The target is an (S)-ureidoglycine aminohydrolase cupin domain-containing protein from Pseudomonadota.

Target sequence: MTIQKFADVTTAELPSLDLPGIDALMKDFATQGTSGAPITFGMFRMSSGEPLAYDYEFDEYKLVLEGEIDVKDESGTTTTFTTGDVIQFAKGDKVVFSSASTGLAFYVAQR

Starting minibinder sequence: VSAEERERKAKYRRILRRIRSRKRPVNFAISYYRYLIEQGEAGEAERRALAYNEAELEVLERREAKVQALLDQ

Backbone model:
């Protein structure tokens, strides 16, 4: 089978990262690709609460589908991404996620 | 490519997917506890949680490498 449908991913229930004070939900839905170069897609929701720090060990794009996601980089600059915006992450990036309300993003990562 | 080889590779791909799914929350936890240490906000419990997750990641990475090698044969 070469074409596969993943229905209703934007409304799927997402498990919590289960970290103290942090309201972040995430699920990887599928991984494909040749050996050594996999590609994974999933959904991420960041809501108000304590910020979520993350160290990227792979390249990834996030597309914000609703709401807002704030990303603070190593320079201390915070950028707000809203519906239709794409966020580029590169291997080695250290970021902090937050939201004043809630934001939902689709992501594709090289992992 | 024989049907047996296709089935073998499909099996290994499913195992890799499971391993990688288990690595995700572990990596988030590691990043979180390292950040707390960098901010001077981590006590003994947080340092133990970091060590636990780092050990778990090491196990998962070893399993991942073995299965990837089998898939590549």
């Amino acid at each position: 089978m070469t074409i596969q449908k993943f229905a209703d991913v934007t409304t799927a229930e997402l498990p919590s990262l289960d970290l103290p004070g942090i309201d972040a939900l995430m699920k990887d839905f599928a991984t494909q690709g040749t050996s050594g170069a996999p590609i994974t897609f999933g959904m991420f929701r960041m809501s108000s609460g304590e910020p979520l720090a993350y160290d990227y060990e792979f390249d990834e794009y996030k597309l914000v589908l609703e709401g807002e996601i704030d990303v603070k980089d190593e320079s201390g600059t915070t950028t707000t991404f809203t519906t239709g915006d794409v966020i580029q992450f590169a291997k080695g990036d250290k970021v902090v996620f937050s939201s004043a309300s809630t934001g939902l993003a689709f992501y594709v990562a090289q992992r | 490519v024989s049907a047996e080889e296709r089935e073998r590779k499909a099996k290994y791909r499913r195992i890799l997917r499971r391993i990688r799914s288990r690595k995700r929350p572990v990596n988030f936890a590691i990043s979180y506890y390292r950040y707390l240490i960098e901010q001077g906000e981590a006590g003994e419990a947080e340092r133990r949680a970091l060590a636990y997750n780092e050990a778990e990641l090491e196990v998962l990475e070893r399993r991942e490498a073995k299965v990837q090698a089998l898939l590549d044969q």

All structures and binding outcomes here are computed rather than measured.

What happens when the binder's first helix receives Arg17Phe and Asn27Glu?

Result: Predicted affinity rises sharply, and this variant becomes the best design so far. The starting design has no reliable modelled placement on the target. Now the binder's Phe17 lies against the target's strand residues Asp28, Phe29, Ala30 and Thr31, while the binder's Glu27 only grazes the target's Tyr54. A flat, nonpolar ring plausibly suits that strand surface, although this variant cannot separate the two edits.

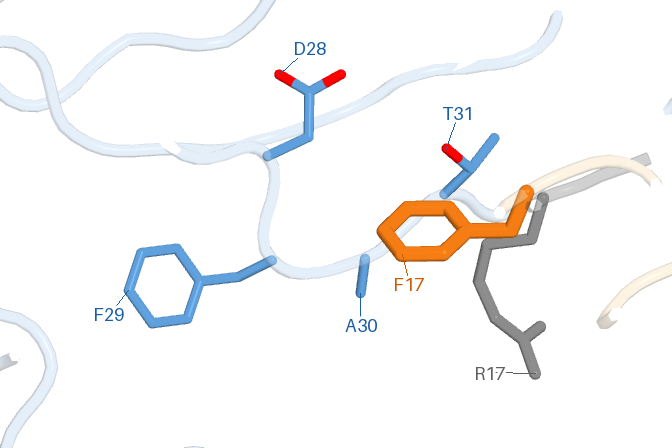
Arg17Phe beside the target's Asp28, Phe29, Ala30 and Thr31, with the old side chain gray, the new one orange and target residues blue. Only one of the repeated predictions is pictured each time, with dashes for its possible hydrogen bonds; some don't hold up in repeat predictions, and the text doesn't count them.

How does the design respond to Arg24His, further along the same helix?

Result: Predicted affinity falls steeply, and the edit is dropped. The binder's Arg24 rests against the target's Met26, Asp28 and Arg111, forming a salt bridge with Asp28 despite the like charge of Arg111 nearby. With histidine, the complex has no dependable placement. The shorter, mostly neutral side chain may remove an anchor that this particular design needs.

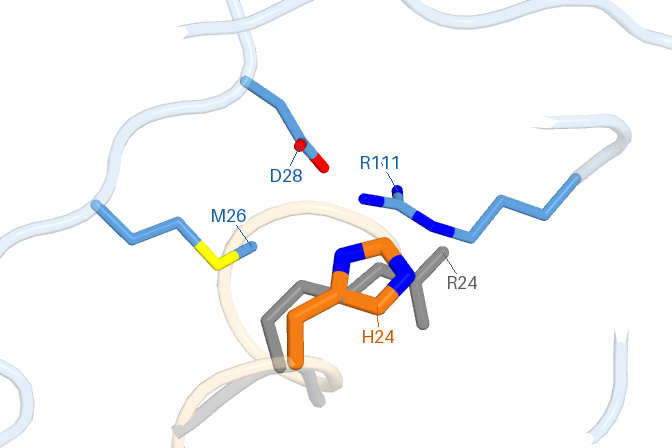
Arg24His with the target's Met26, Asp28 and Arg111.

What does Ala29Arg do in the binder's first helix?

Result: Predicted affinity falls, so alanine stays. The binder's Ala29 only brushes the target's Leu19, whereas arginine leans on that loop residue and hydrogen-bonds to the backbone of the target's Leu17. Meanwhile, the binder's Arg24 loses its salt bridge to the target's Asp28. Accommodating the long side chain may shift the helix enough to outweigh the new contacts.

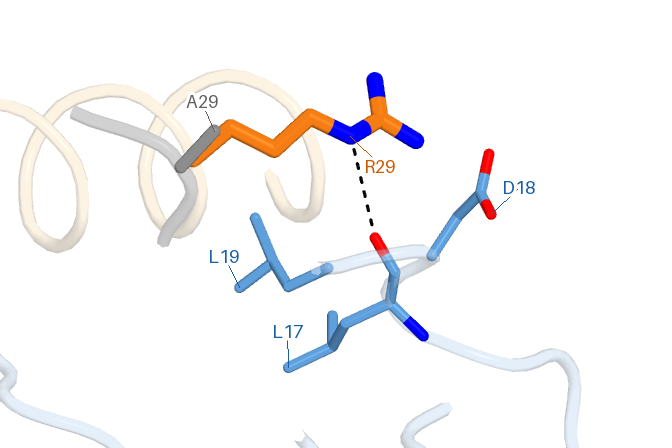
Ala29Arg with the target's Leu17, Asp18 and Leu19.

What follows from pairing Phe17Gln with Pro25Ser in the binder?

Result: The pair lowers predicted affinity and is not kept. Glutamine only skims the target's Asp28 and Phe29, where phenylalanine covers the stretch from Asp28 to Thr31. Serine gives up proline's light touch on the target's Leu17. Both edits replace nonpolar surface with polar groups, and either could contribute to the decline.

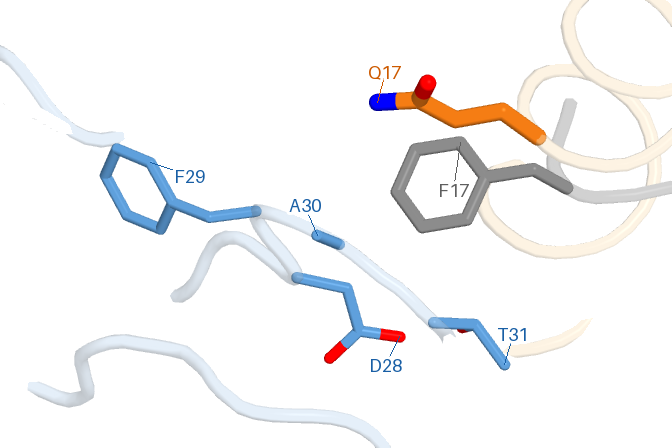
Phe17Gln with the target's Asp28, Phe29, Ala30 and Thr31.

How does Phe28Ile, a swap between hydrophobic residues in the binder's first helix, fare?

Result: Predicted affinity rises, making this the best design so far. Isoleucine keeps phenylalanine's contacts with the target's Leu17, Met26 and Tyr54 but no longer reaches Leu52. The binder's Arg24 loses its salt bridge to the target's Asp28, while gaining a hydrogen bond to Tyr54 and contact with Phe58. The binder's Tyr33 also meets the target's Leu19. The smaller side chain may let the helix settle more snugly.

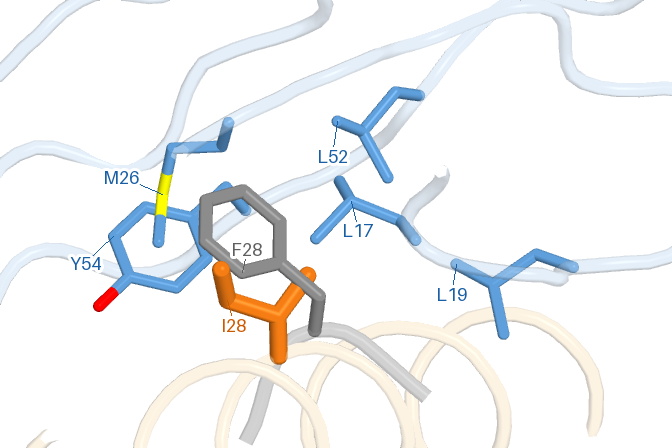
Phe28Ile with the target's Leu17, Leu19, Met26, Leu52 and Tyr54.

What comes of Ser21Gln together with Tyr32Ile, both in the binder's first helix?

Result: There is a large fall in predicted affinity, and both edits are discarded. Beforehand, the binder's Ser21 lightly touches the target's Asp28, and its Tyr32 nestles against the target's Leu19 and Ile22. Afterwards, no convincing arrangement of the complex emerges. Glutamine may crowd the strand, or isoleucine may be too short to cover the hydrophobic loop.

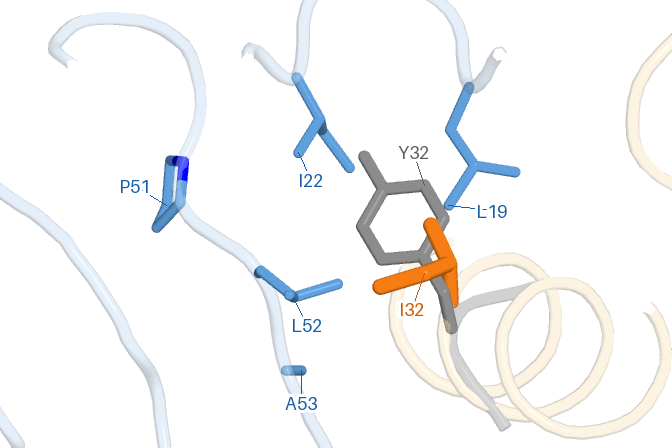
Tyr32Ile with the target's Leu19, Ile22, Pro51, Leu52 and Ala53.

What if the binder's position 17 returns to arginine, through Phe17Arg, alongside Tyr35Trp?

Result: Predicted affinity falls, and neither edit is retained. Arginine makes no lasting contact where phenylalanine lies along the target's Asp28, Phe29 and Ala30. At binder position 35, tryptophan meets the target's Ala53 just as tyrosine does. Losing the ring at 17 looks the likelier cause, though the edits are not tested separately.

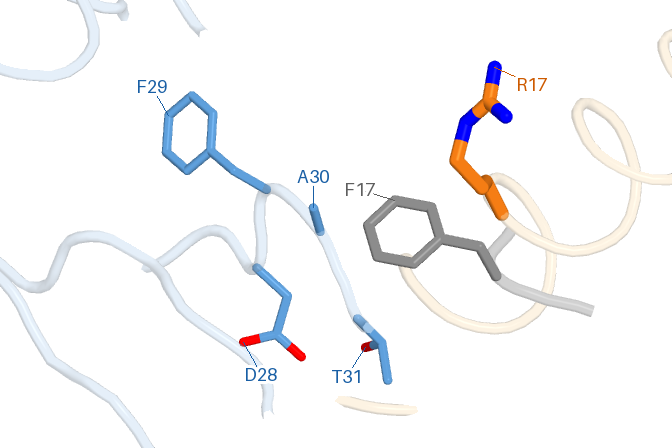
Phe17Arg with the target's Asp28, Phe29, Ala30 and Thr31.

What does Pro25Ser do to the binder on its own?

Result: Predicted affinity falls a long way, so proline remains. The serine variant cannot be placed on the target with any certainty. The binder's Pro25 has only a glancing contact with the target's Leu17, which hardly explains so large an effect. Perhaps a small polar group sits poorly beside this hydrophobic surface.

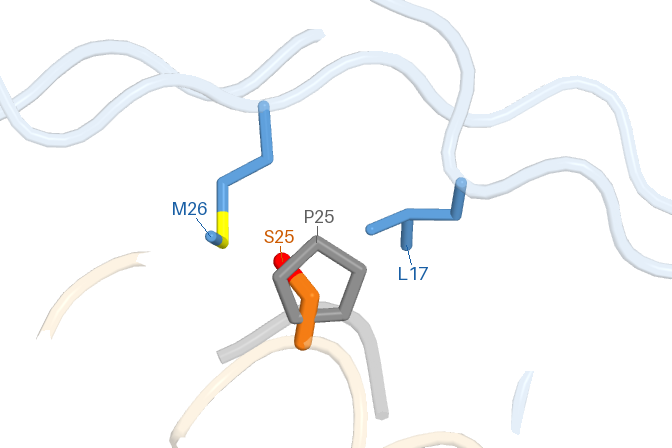
Pro25Ser, laid onto the earlier design's pose, with the target's Leu17 and Met26.

How does Arg24His fare in the current binder when joined by Arg18Glu?

Result: Predicted affinity rises, and both edits enter the best design so far. Like arginine, the binder's His24 sits against the target's Met26, Phe58 and Arg111. It gives up the hydrogen bond to Tyr54 but forms one to Arg111, removing a close pairing of positive charges. The binder's Pro25 gains contact with the target's Met26, and its Tyr32 with the target's Leu52. Binder position 18 has no persistent contact before or after.

Why does the earlier setback not recur? With Ile28 in the binder, Arg24 has already lost its salt bridge, so replacing it may cost less. Glu18 could also help by reducing the helix's positive charge, and neither edit can take sole credit.

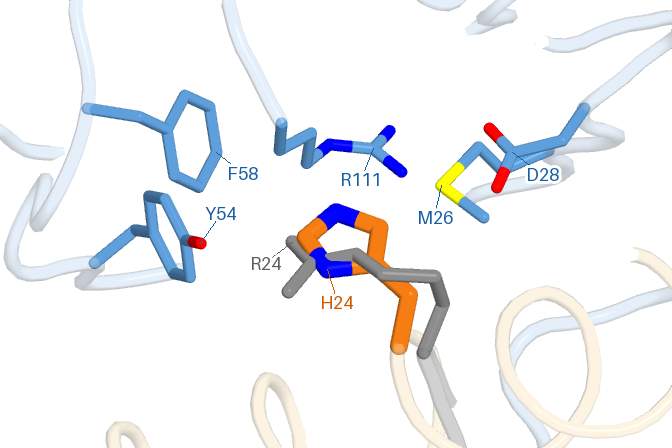
Arg24His with the target's Met26, Asp28, Tyr54, Phe58 and Arg111.

What is the effect of Pro25Val in the binder's first helix?

Result: Valine raises predicted affinity and joins the best design so far. Proline contacts the target's Met26, whereas valine rests on the target's Leu17. The binder's Ser21 also settles against the target's Asp28 and hydrogen-bonds to it. Unlike serine at position 25, valine preserves a nonpolar surface, and unlike proline, it offers a backbone NH to the helix. That combination may explain the gain.

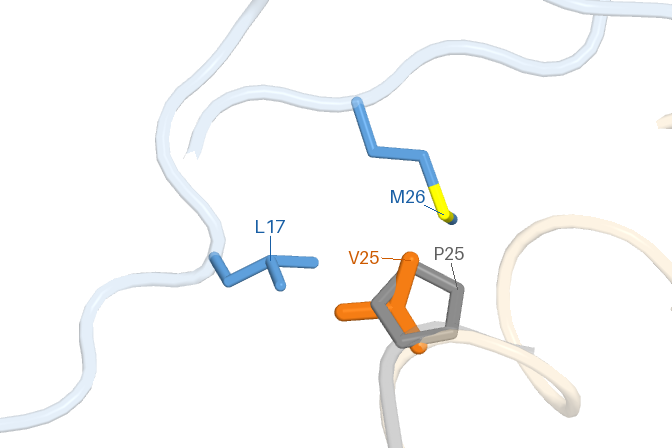
Pro25Val with the target's Leu17 and Met26.

Does Val59Arg, in the binder's second helix, make a difference?

Result: Predicted affinity is about the same, and valine stays. Neither side chain holds a contact with the target, so the added charge appears to have no partner there.

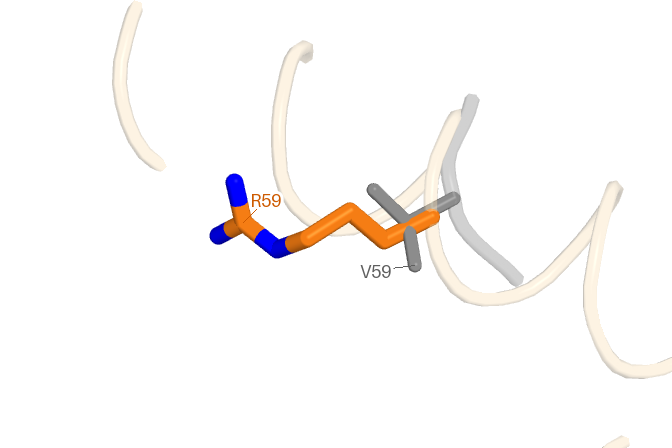
Val59Arg, with no target residue close enough to be drawn.

What about Ala3Pro and Arg20Gly in the binder's first helix?

Result: Predicted affinity hardly moves, and the pair is set aside. Proline and glycine can both destabilize helices, but neither position engages the target before or after the edits.

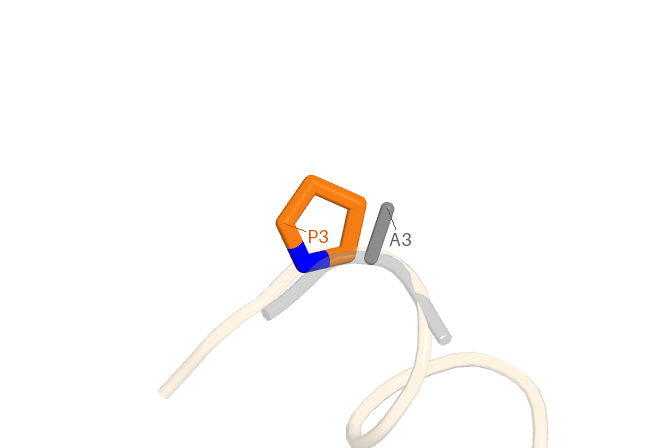
Ala3Pro, with no target residue near enough to show.

How do Glu7Arg and Glu44Arg, one in each of the binder's first two helices, affect the design?

Result: Predicted affinity holds roughly level, and the glutamates remain. Both positions stay clear of the target, which probably explains why reversing their charges matters so little.

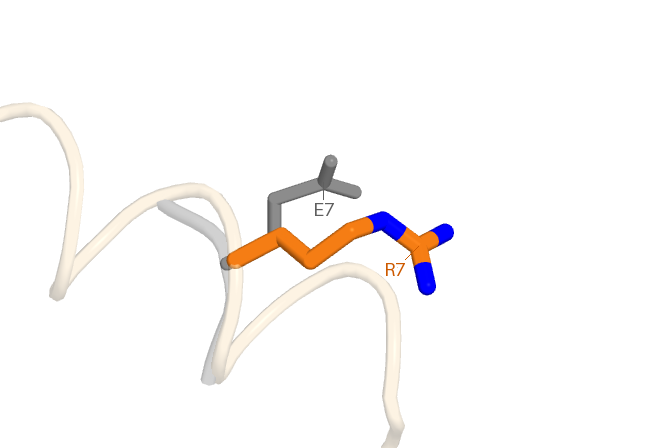
Glu7Arg, with no target residue within drawing range.

What happens with Phe17Asn as the binder's only edit?

Result: Predicted affinity falls, so phenylalanine is kept. Asparagine just brushes the target's Phe29, Ala30 and Thr31, and the binder's Ser21 loses both its hydrogen bond and its packing with the target's Asp28. This single edit suggests that the ring both covers the strand and steadies the next turn of the helix.

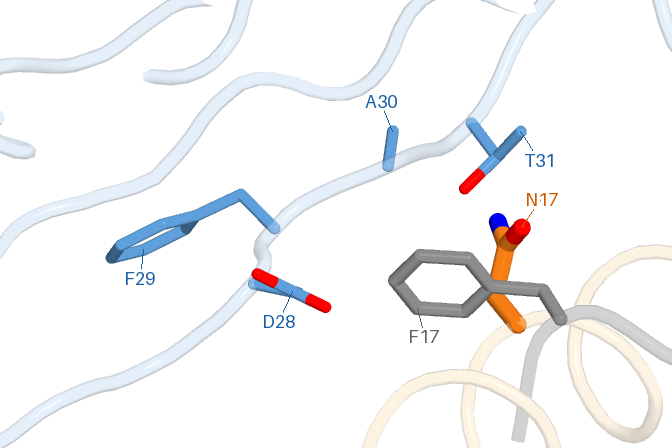
Phe17Asn with the target's Asp28, Phe29, Ala30 and Thr31.

What does Tyr52Ala do in the binder's second helix?

Result: There is little change in predicted affinity, and tyrosine stays. Neither residue maintains contact with the target, so removing this ring takes nothing evident from the interface.

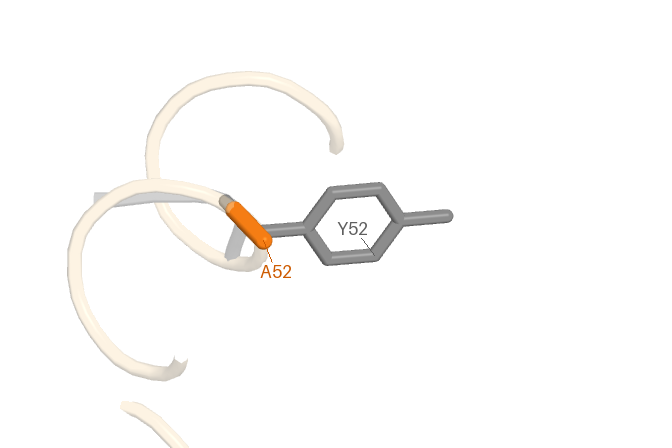
Tyr52Ala, with no target residue close enough to appear.

How does the binder respond to Arg20Gly alone?

Result: Predicted affinity is essentially unchanged, and the edit is not adopted. Although position 20 neighbours the binder's Ser21, neither arginine nor glycine engages the target from there.

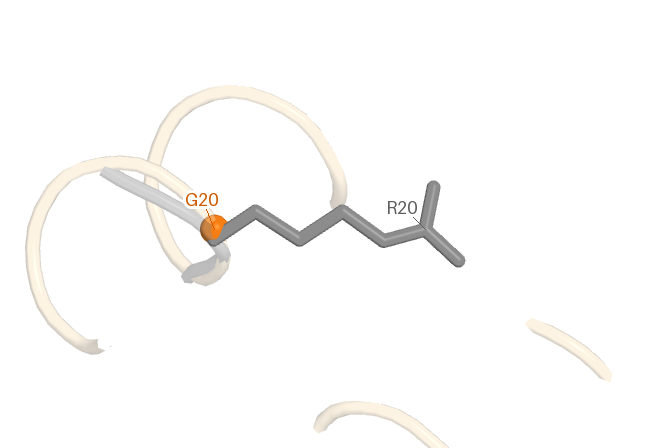
Arg20Gly, with no target residue near enough to draw.

Does Ile37Val, later in the binder's first helix, alter the picture?

Result: Predicted affinity stays about where it is, and isoleucine remains. The edit trims one carbon from a side chain that has no regular contact with the target in either form.

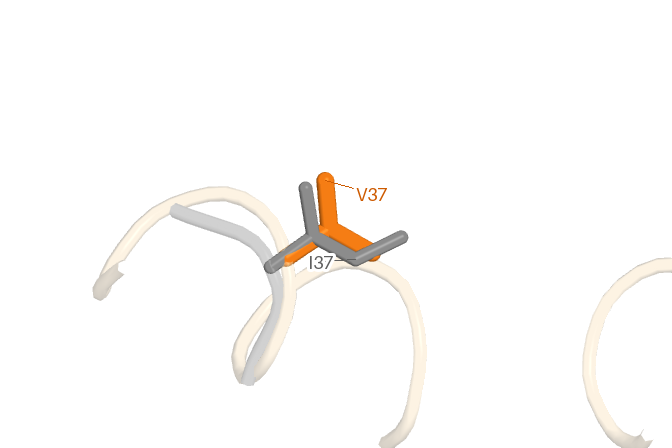
Ile37Val, with no target residue close enough to include.

What follows from Ser31Glu in the binder's first helix?

Result: Predicted affinity falls, and serine is retained. The binder's Ser31 fits against the target's Tyr54 and hydrogen-bonds to the backbone of Asp55. Glutamate loses both interactions and brings a negative charge close to Asp55, while the binder's Tyr32 parts from the target's Leu52. Repulsion and added bulk probably both count against it.

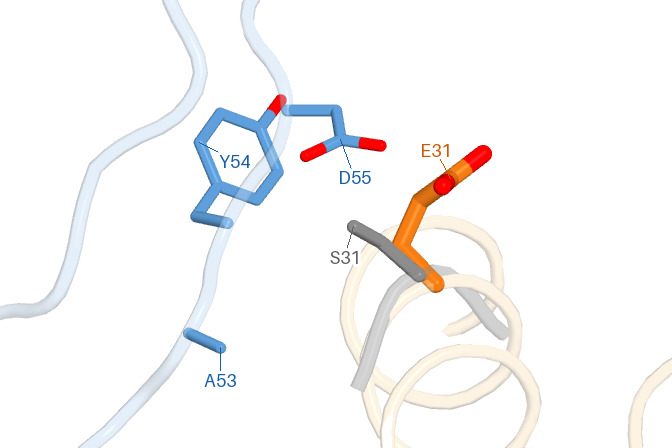
Ser31Glu with the target's Ala53, Tyr54 and Asp55.

What does Phe17Tyr, which adds a hydroxyl to the binder's ring, do?

Result: Predicted affinity falls sharply, and the edit is rejected. Tyrosine hydrogen-bonds to the backbone of the target's Asp28 and Phe29 and still lies against Phe29 and Ala30. However, it loses phenylalanine's packing with Asp28 and Thr31, and the binder's Ser21 lets go of the target's Asp28. Satisfying the hydroxyl may pull the ring and helix out of position, though the contacts do not fully explain the size of the fall.

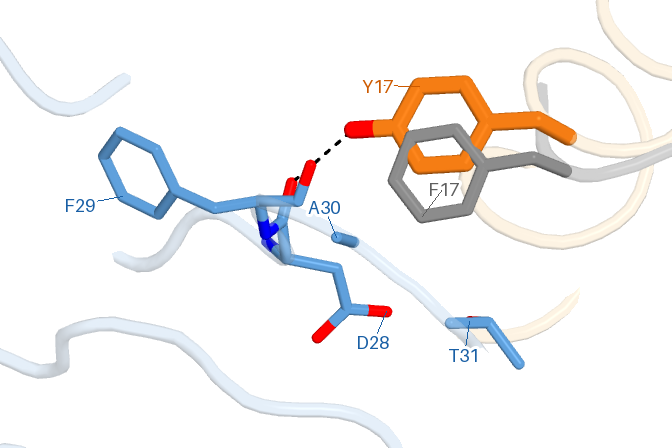
Phe17Tyr with the target's Asp28, Phe29, Ala30 and Thr31.

The best design overall carries Arg17Phe, Arg18Glu, Arg24His, Pro25Val, Asn27Glu and Phe28Ile. Its predicted affinity is far above that of the starting design, and its interface is modelled with confidence.

Final sequence: VSAEERERKAKYRRILFEIRSRKHVVEIAISYYRYLIEQGEAGEAERRALAYNEAELEVLERREAKVQALLDQ

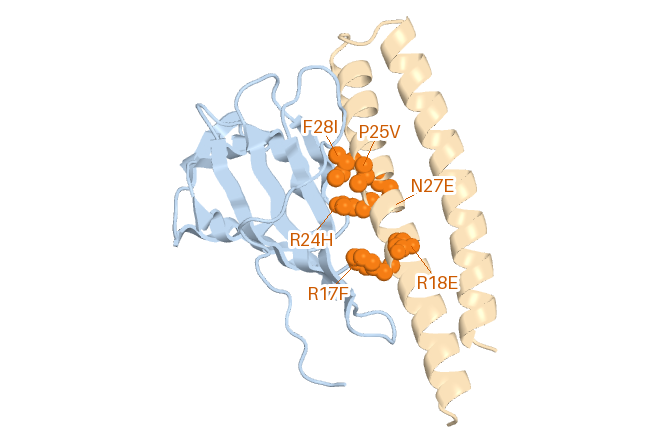
The final complex, with the target pale blue, the binder pale orange and side chains that differ from the start as orange spheres.

For this target, the predictions favor an interface carried by one face of the binder's first helix. They favor phenylalanine at binder position 17, along the target's Asp28 to Thr31, and compact nonpolar residues at 25 and 28: valine against the target's Leu17, and isoleucine against Leu17, Met26 and Tyr54. Serines at binder positions 21 and 31 hydrogen-bond to the target's Asp28 and Asp55 backbone, respectively. Histidine at 24 pairs with the target's Arg111, but is favored only in the setting that includes the binder's Glu18 and Ile28. The binder's Tyr32 covers the target's Leu19, Ile22 and Leu52, with Tyr33 on Leu19 and Tyr35 on Ala53, although none of these tyrosines is tested alone.

The predictions argue against polar replacements at binder position 17, even tyrosine, and against serine at 25, arginine at 29 and glutamate at 31. They give no advantage to new hydrogen bonds that come at the expense of the surrounding fit, and show little response to edits made only at positions away from the interface.